The target was the ribosomal processing cysteine protease Prp from Porcincola intestinalis: MIRIQLYKSGDDFLGFECKGHAGAGDGEYDLICNSVSVLTINTANAIESLTETAFSEEEKPEGGYLKVVLSSPKDHDAQLLMRAMVLGLEQIAGNYPDYIRIQKREVNP

The starting binder was a nanobody: QVQLVETGGGLVQPGGSLRLSCTASGFRFGKSIMTWYRQAPGKQRELVAVIDAGGGSTNYTDSVRGRFTISRDNTKNMVYLQMNSLKPEDTAVYYCNVNFDDSWGQGTQVTVSS

Predicted starting complex, target first:
Amino acid sequence: MIRIQLYKSGDDFLGFECKGHAGAGDGEYDLICNSVSVLTINTANAIESLTETAFSEEEKPEGGYLKVVLSSPKDHDAQLLMRAMVLGLEQIAGNYPDYIRIQKREVNP
Amino acid sequence: QVQLVETGGGLVQPGGSLRLSCTASGFRFGKSIMTWYRQAPGKQRELVAVIDAGGGSTNYTDSVRGRFTISRDNTKNMVYLQMNSLKPEDTAVYYCNVNFDDSWGQGTQVTVSS
Repeated sequence: MIRIQLYKSGDDFLGFECKGHAGAGDGEYDLICNSVSVLTINTANAIESLTETAFSEEEKPEGGYLKVVLSSPKDHDAQLLMRAMVLGLEQIAGNYPDYIRIQKREVNP
Repeated sequence: QVQLVETGGGLVQPGGSLRLSCTASGFRFGKSIMTWYRQAPGKQRELVAVIDAGGGSTNYTDSVRGRFTISRDNTKNMVYLQMNSLKPEDTAVYYCNVNFDDSWGQGTQVTVSS
């Protein structure tokens, strides 16, 4: 089971934590894991290369864990990239509800 | 591993002030969003204040806005919560947190009573 937690403040996405997207030798599960990995890693790379927003990044050497938290939610372009990632992740979860769960956590005071 | 140590709690009369401190280690403090949460007996833990990595953006839950001030010193890896005009409803264990993580320190007890 791939588990994704999205950190939200109102309409803004502040970050995410993705677990369990390491392949397990199950063909369909491995394809979904790869799709989630590409979406999340490309989003982090795009924020780094295309915006001025810094972020904290945590990953495990064995794979199957990635956490990204934006240092500030203020940048419109970083928010657009985050929303694009979320759109893709929600489409995958809609097609494969037995393999992936997305939870949104409001972190607004 | 992330380590968070909260200090500065105590017993104070209504209208009084306290300054909470959080020391943090085991992560890149200068890139992290830091938060203060509190948990009163029998209640869910609630977010109190948030500060971005640079210290330029802060936000507060409505019940503490104008009374509490979150700040940070990135050279000392410290986060602070200045609490003024304290009320009995501010009584809780206060926790700092990094990047909305599920790991928690011991917290520091704040008690506001006559």

The site combined target strand residues Y7, L14, F55, S56, K67, V69, L70 and R105 with loop residues A54, S71, S72, K74, V107, N108 and P109. All three of the nanobody's recognition loops, CDR1 to CDR3, met this surface, as did part of its framework. Residues are numbered sequentially along each chain, not by an antibody scheme. Every structure was a computed model, and every effect on binding was predicted from it rather than measured.

## Trial 1: I33T and G56D

Together, I33T in CDR1 and G56D in CDR2 were predicted to diminish binding sharply. I33 had packed against target V69 and S71, while G56 had only grazed target K74. The pair added polarity and removed a flexible glycine, but no reliable complex emerged to show which mattered. The starting sequence remained the working design, the one on which the next substitutions were made.

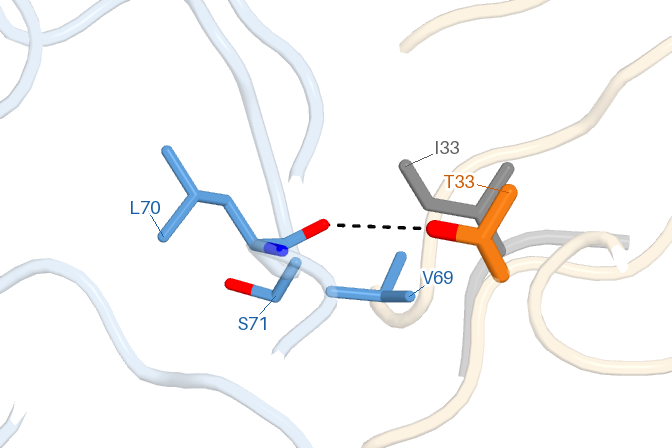
I33T beside target V69, L70 and S71, with the old side chain gray, the new one orange and target residues blue. Here and below, any dashes link polar atoms that lie close in one sampled model; some don't hold up in repeat predictions, and the text doesn't count them.

## Trial 2: K31V and S32Q

The CDR1 variant carrying K31V and S32Q was expected to be a weaker binder and was dropped. The backbone of K31 had hydrogen-bonded to target S56 and S71, and S32 had brushed target S56. A branched valine or longer glutamine might have disturbed the loop, but the variant's placement was too uncertain to tell.

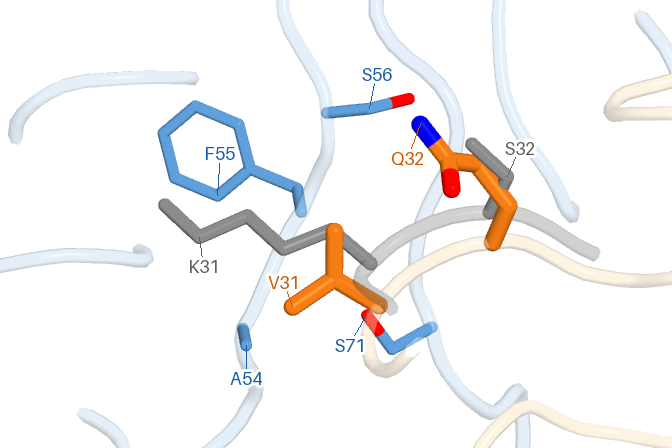
K31V and S32Q near target A54, F55, S56 and S71.

## Trial 3: K31A

K31A left predicted binding essentially unchanged. Alanine made the same backbone hydrogen bonds to target S56 and S71, suggesting that the lysine's length and charge contributed little. The working design kept K31.

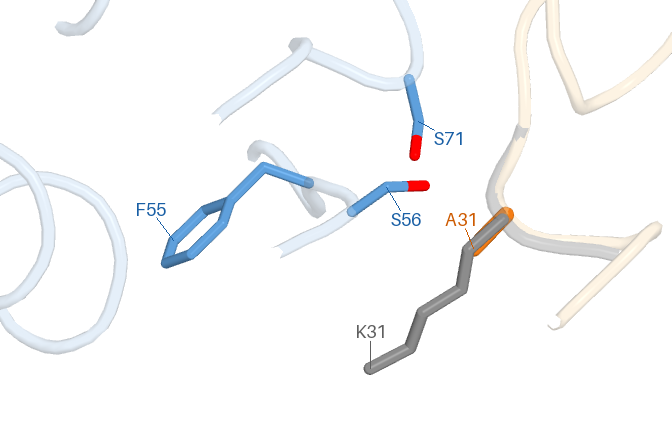
K31A with target F55, S56 and S71.

## Trial 4: A53F and S57E

Two CDR2 substitutions, A53F and S57E, were jointly predicted to boost binding. A53 had packed on target S71 and shared a backbone hydrogen bond with it. Phenylalanine gave up that bond but spread across target A54, F55, V69, L70 and S71, a largely nonpolar patch suited to a broad ring. S57 had scarcely reached target K74, whereas the longer, negatively charged glutamate formed a salt bridge with it.

Binder K31 lost its hydrogen bonds, and binder D52 its packing on target S72. The new contacts apparently outweighed these losses, though this trial could not divide the credit. Both substitutions entered the working design.

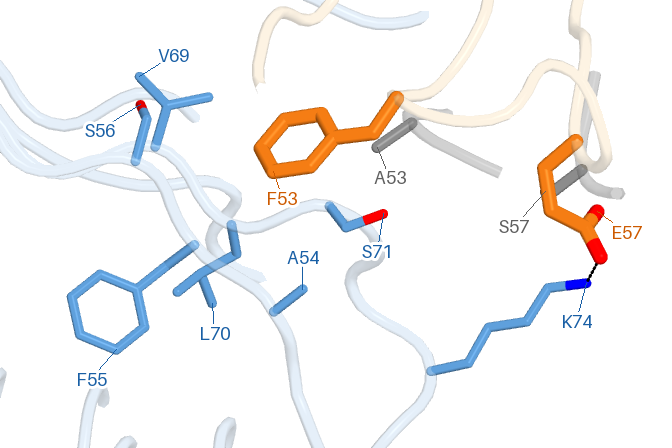
A53F and S57E among target A54, F55, S56, V69, L70, S71 and K74.

## Trial 5: F100L

A steep fall in predicted binding followed F100L in CDR3. F100 had rested against target Y7, L14 and V107, with its backbone hydrogen-bonded to target R105. Leucine is also hydrophobic but lacks a flat aromatic face, and may have filled this space poorly. The variant could not be placed with confidence, and F100 stayed.

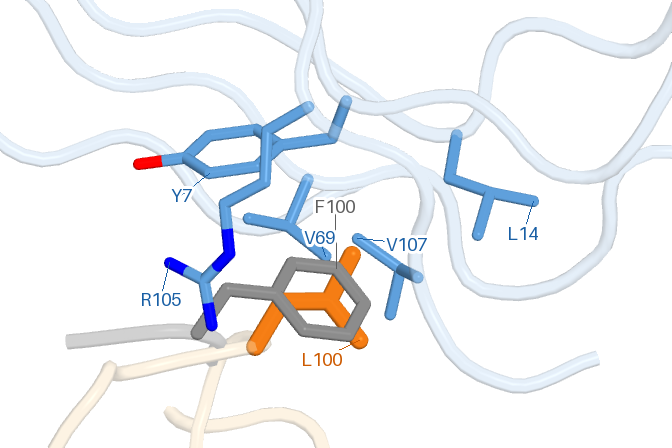
F100L near target Y7, L14, V69, R105 and V107.

## Trial 6: F53G

F53G, in CDR2, was predicted to diminish binding. Glycine restored the backbone hydrogen bond to target S71, and binder K31 also bonded to that serine again. However, the ring's packing from target A54 to S71 vanished, as did that of framework L47 on target V107. Because E57 was still present, the result suggested that the ring had value of its own, and it was retained.

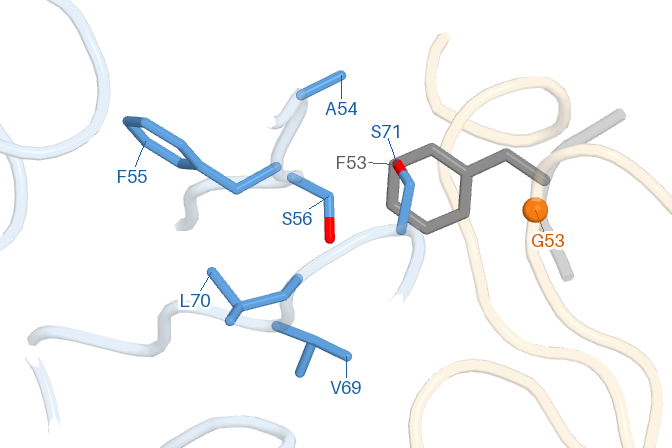
F53G with target A54, F55, S56, V69, L70 and S71.

## Trial 7: D52N and N99Y

Combining D52N in CDR2 with N99Y in CDR3 gave what was expected to be a much weaker binder. D52 had made only glancing contact with target S71, while N99 had packed on target V69 and hydrogen-bonded through its backbone to target K67. Lost charge at 52 or added bulk at 99 could have been responsible, but no dependable pose was obtained. Neither substitution was kept.

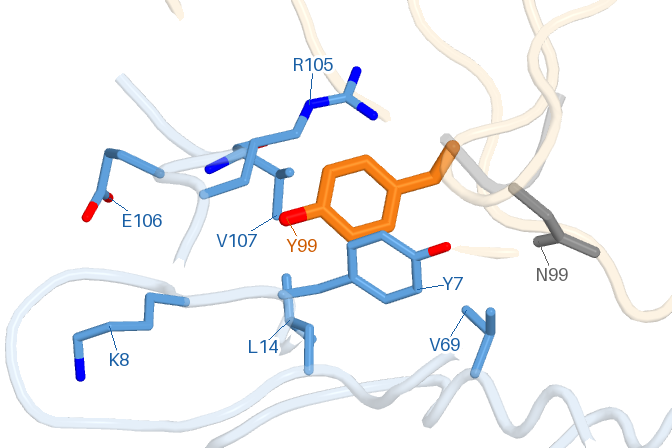
N99Y, with the variant laid onto the earlier design's pose, near target Y7, K8, L14, V69, R105, E106 and V107.

## Trial 8: N99Q and D101L

Predicted binding dropped heavily with the CDR3 pair N99Q and D101L. Glutamine lengthened the side chain that had lain against target V69, and leucine removed the charge behind D101's salt bridge to target K67. Both binder residues that had engaged this lysine thus changed at once. With the complex unresolved, their effects could not be separated, and both were discarded.

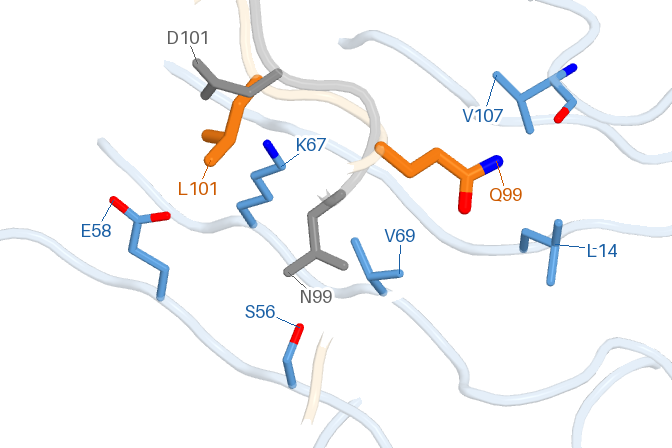
N99Q and D101L, with the variant laid onto the earlier design's pose, near target L14, S56, E58, K67, V69 and V107.

## Trial 9: F100I

F100I was predicted to diminish binding severely and was not adopted. Like leucine, isoleucine gave no credible pose when it replaced the CDR3 ring lying on target Y7, L14 and V107. The two results implied that this patch needed more than hydrophobicity, probably the size and flatness of an aromatic group.

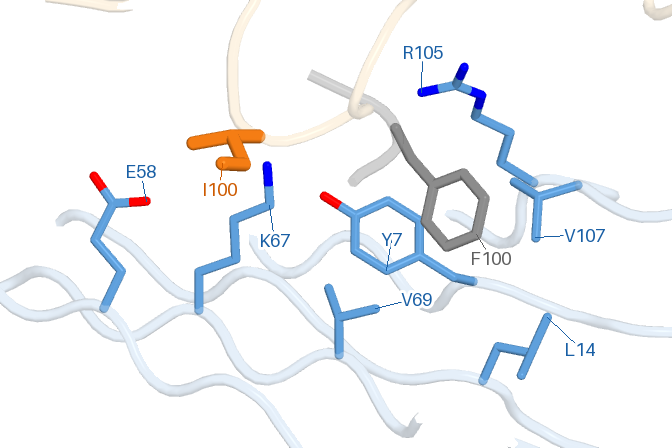
F100I, with the variant laid onto the earlier design's pose, near target Y7, L14, E58, K67, V69, R105 and V107.

## Trial 10: V50W

The CDR2 substitution V50W made no appreciable difference to predicted binding. Valine had skimmed target V107, N108 and P109, and tryptophan merely skimmed target L14, S71, V107 and N108, although binder E57 gained a hydrogen bond to target S72. The extra bulk seemed to find room but no snug fit, and V50 remained.

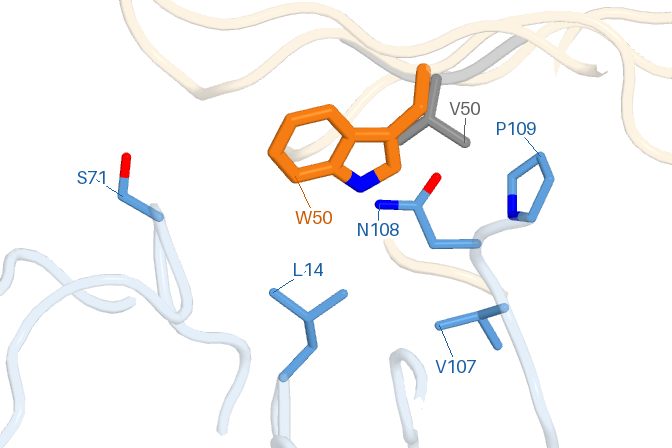
V50W beside target L14, S71, V107, N108 and P109.

## Trial 11: F53P

With F53P, the nanobody was expected to be a weaker binder. The broad contact of the CDR2 phenylalanine shrank to a light touch on target F55, and the binder shifted position. CDR1 picked up contacts with target S56, L70 and S71, but framework Y37 lost its hydrogen bond to target R105, and L47 left target V107 and P109. Proline, like glycine, was probably too small to cover the patch, so F53 stayed.

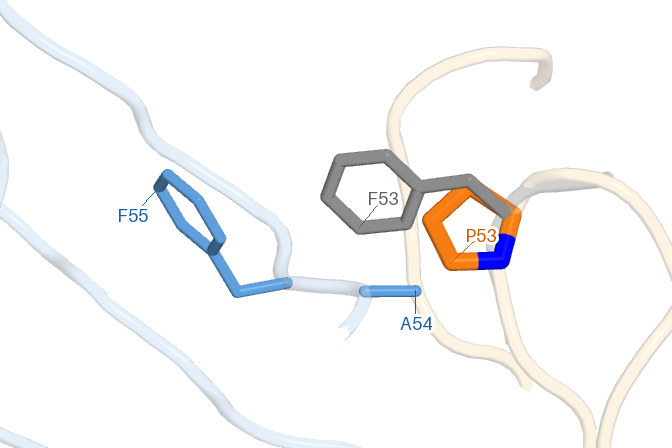
F53P, with the old binder laid onto the new pose, near target A54 and F55.

## Trial 12: I33T

On its own, I33T was predicted to leave binding about the same and was not carried forward. The CDR1 isoleucine had been packing on target L14 and V69, whereas threonine only brushed target V69 and L70. Binder F53 also lost contact with target A54, and binder D101 came near the like-charged target E17. A backbone hydrogen bond from binder G54 to target S71 and a salt bridge from binder D102 to target R105 may have compensated. This tolerance pointed to G56D, or the combination, as the difficulty in trial 1, although CDR2 had since changed.

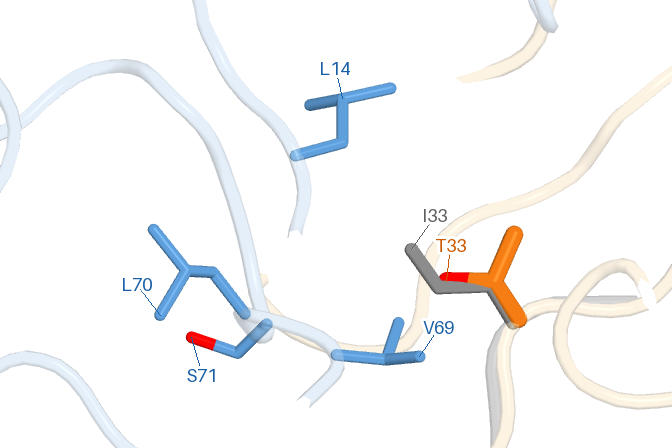
I33T with target L14, V69, L70 and S71.

## Trial 13: F100W

F100W was predicted to boost binding. Tryptophan preserved this CDR3 position's packing on target Y7, L14 and V107 and its backbone hydrogen bond to target R105, while also reaching target V69. Its double ring plausibly filled the hydrophobic patch more completely. Binder I33 regained target S71, framework L47 moved from target V107 to N108, and binder D101 approached target E17, a possible source of repulsion. W100 joined the working design.

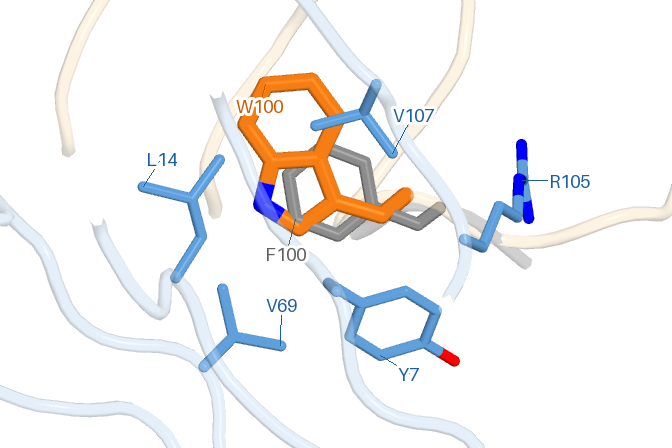
F100W among target Y7, L14, V69, R105 and V107.

## Trial 14: W100Y

Relative to that design, W100Y was expected to yield a weaker binder. Tyrosine met the same target residues, and binder N99 even gained a hydrogen bond to target S56, so the contacts did not explain the decline. A smaller ring or a polar hydroxyl may have suited the patch less well. Tryptophan was retained.

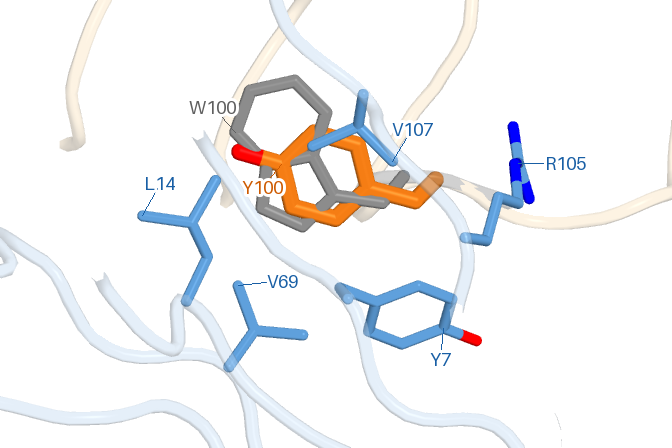
W100Y among target Y7, L14, V69, R105 and V107.

## Trial 15: N99G

N99G, in CDR3, was predicted to diminish binding greatly and was set aside. Glycine could in principle keep the backbone hydrogen bond to target K67, but had no side chain to lay on target V69 and may have loosened the loop next to W100. No trustworthy complex was available to confirm either explanation.

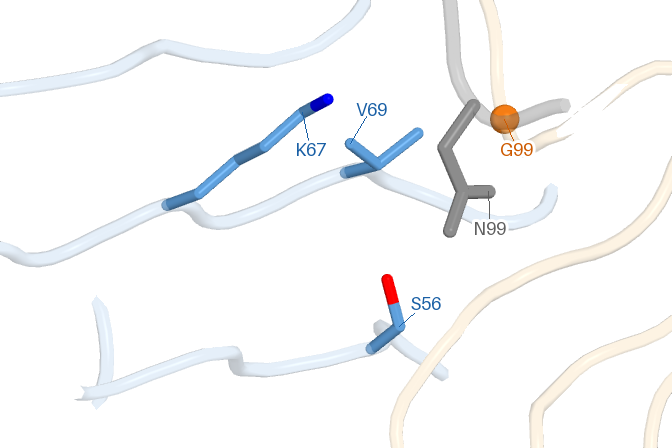
N99G near target S56, K67 and V69.

## Trial 16: I33V

The CDR1 substitution I33V was expected to make a stronger binder. Valine, one carbon smaller, still packed on target V69 and S71, and binder F53 gained a backbone hydrogen bond to target S71. The trimmed side chain may have let CDR2 settle more closely while keeping the nonpolar contact that the similarly sized threonine had largely lost. V33 was taken into the working design.

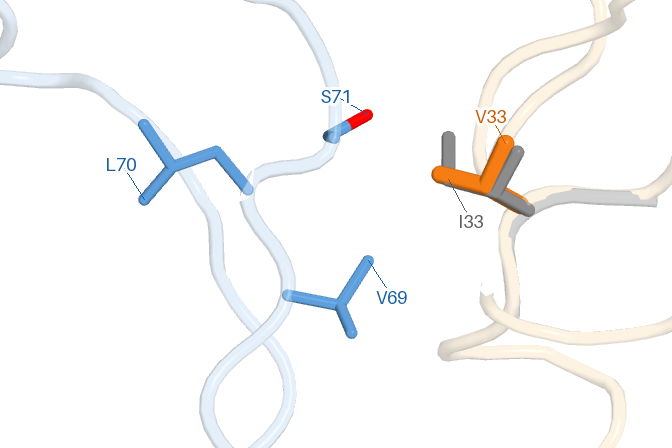
I33V beside target V69, L70 and S71.

## Trial 17: D52L

A large loss of predicted binding accompanied D52L in CDR2, and it was not kept. Aspartate had hardly contacted target S71, but leucine packed on target G94, outside the site, as the binder moved. Binder V33, L47 and F53 lost their contacts with target S71, N108 and S56, respectively. D52 may have mattered indirectly, by shaping its loop or keeping that surface polar.

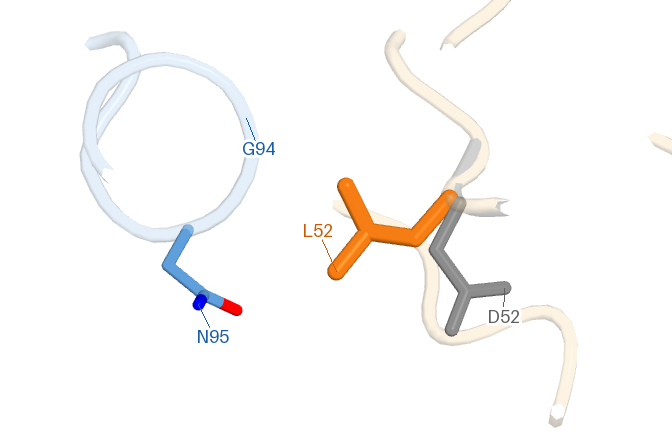
D52L, with the old binder laid onto the new pose, near target G94 and N95.

## The resulting design

The best design carried I33V, A53F, S57E and F100W. Its interface was modelled with confidence, and it was expected to be a far stronger binder than the starting nanobody.

Its sequence was: QVQLVETGGGLVQPGGSLRLSCTASGFRFGKSVMTWYRQAPGKQRELVAVIDFGGGETNYTDSVRGRFTISRDNTKNMVYLQMNSLKPEDTAVYYCNVNWDDSWGQGTQVTVSS

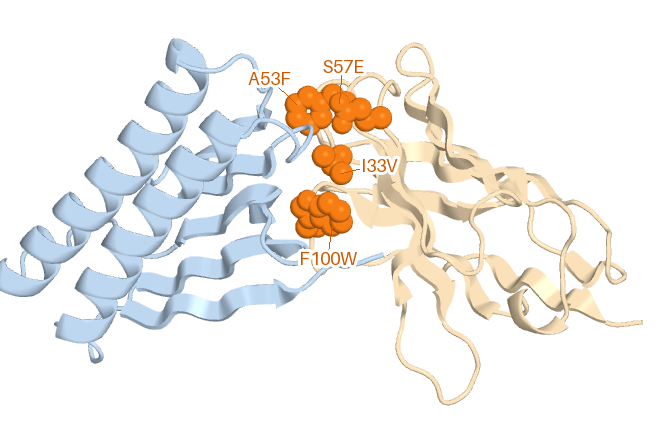
The whole final complex, with the target pale blue, the binder pale orange and side chains that differ from the start as orange spheres.

## What the target wanted

The predictions favored two aromatic anchors on the binder. Position 100 did best with tryptophan, covering target Y7, L14, V69 and V107. Position 53 did best with phenylalanine, lying across target A54, F55, S56, L70 and S71. Between them, a compact, nonpolar valine at 33 suited target V69 and S71.

Binder N99 and D101 engaged target K67, and the predictions supported keeping both, although D101 was never changed alone. Binder E57 ended up packing on target K74 rather than forming a salt bridge, and its own contribution was never isolated. Framework L47 added contact with target N108.

The predictions disfavored leucine or isoleucine at binder position 100 and, less strongly, tyrosine in place of tryptophan. They also argued against glycine or proline at 53, glycine at 99 and leucine at 52, where a residue with little direct contact still appeared to help hold the binder in place.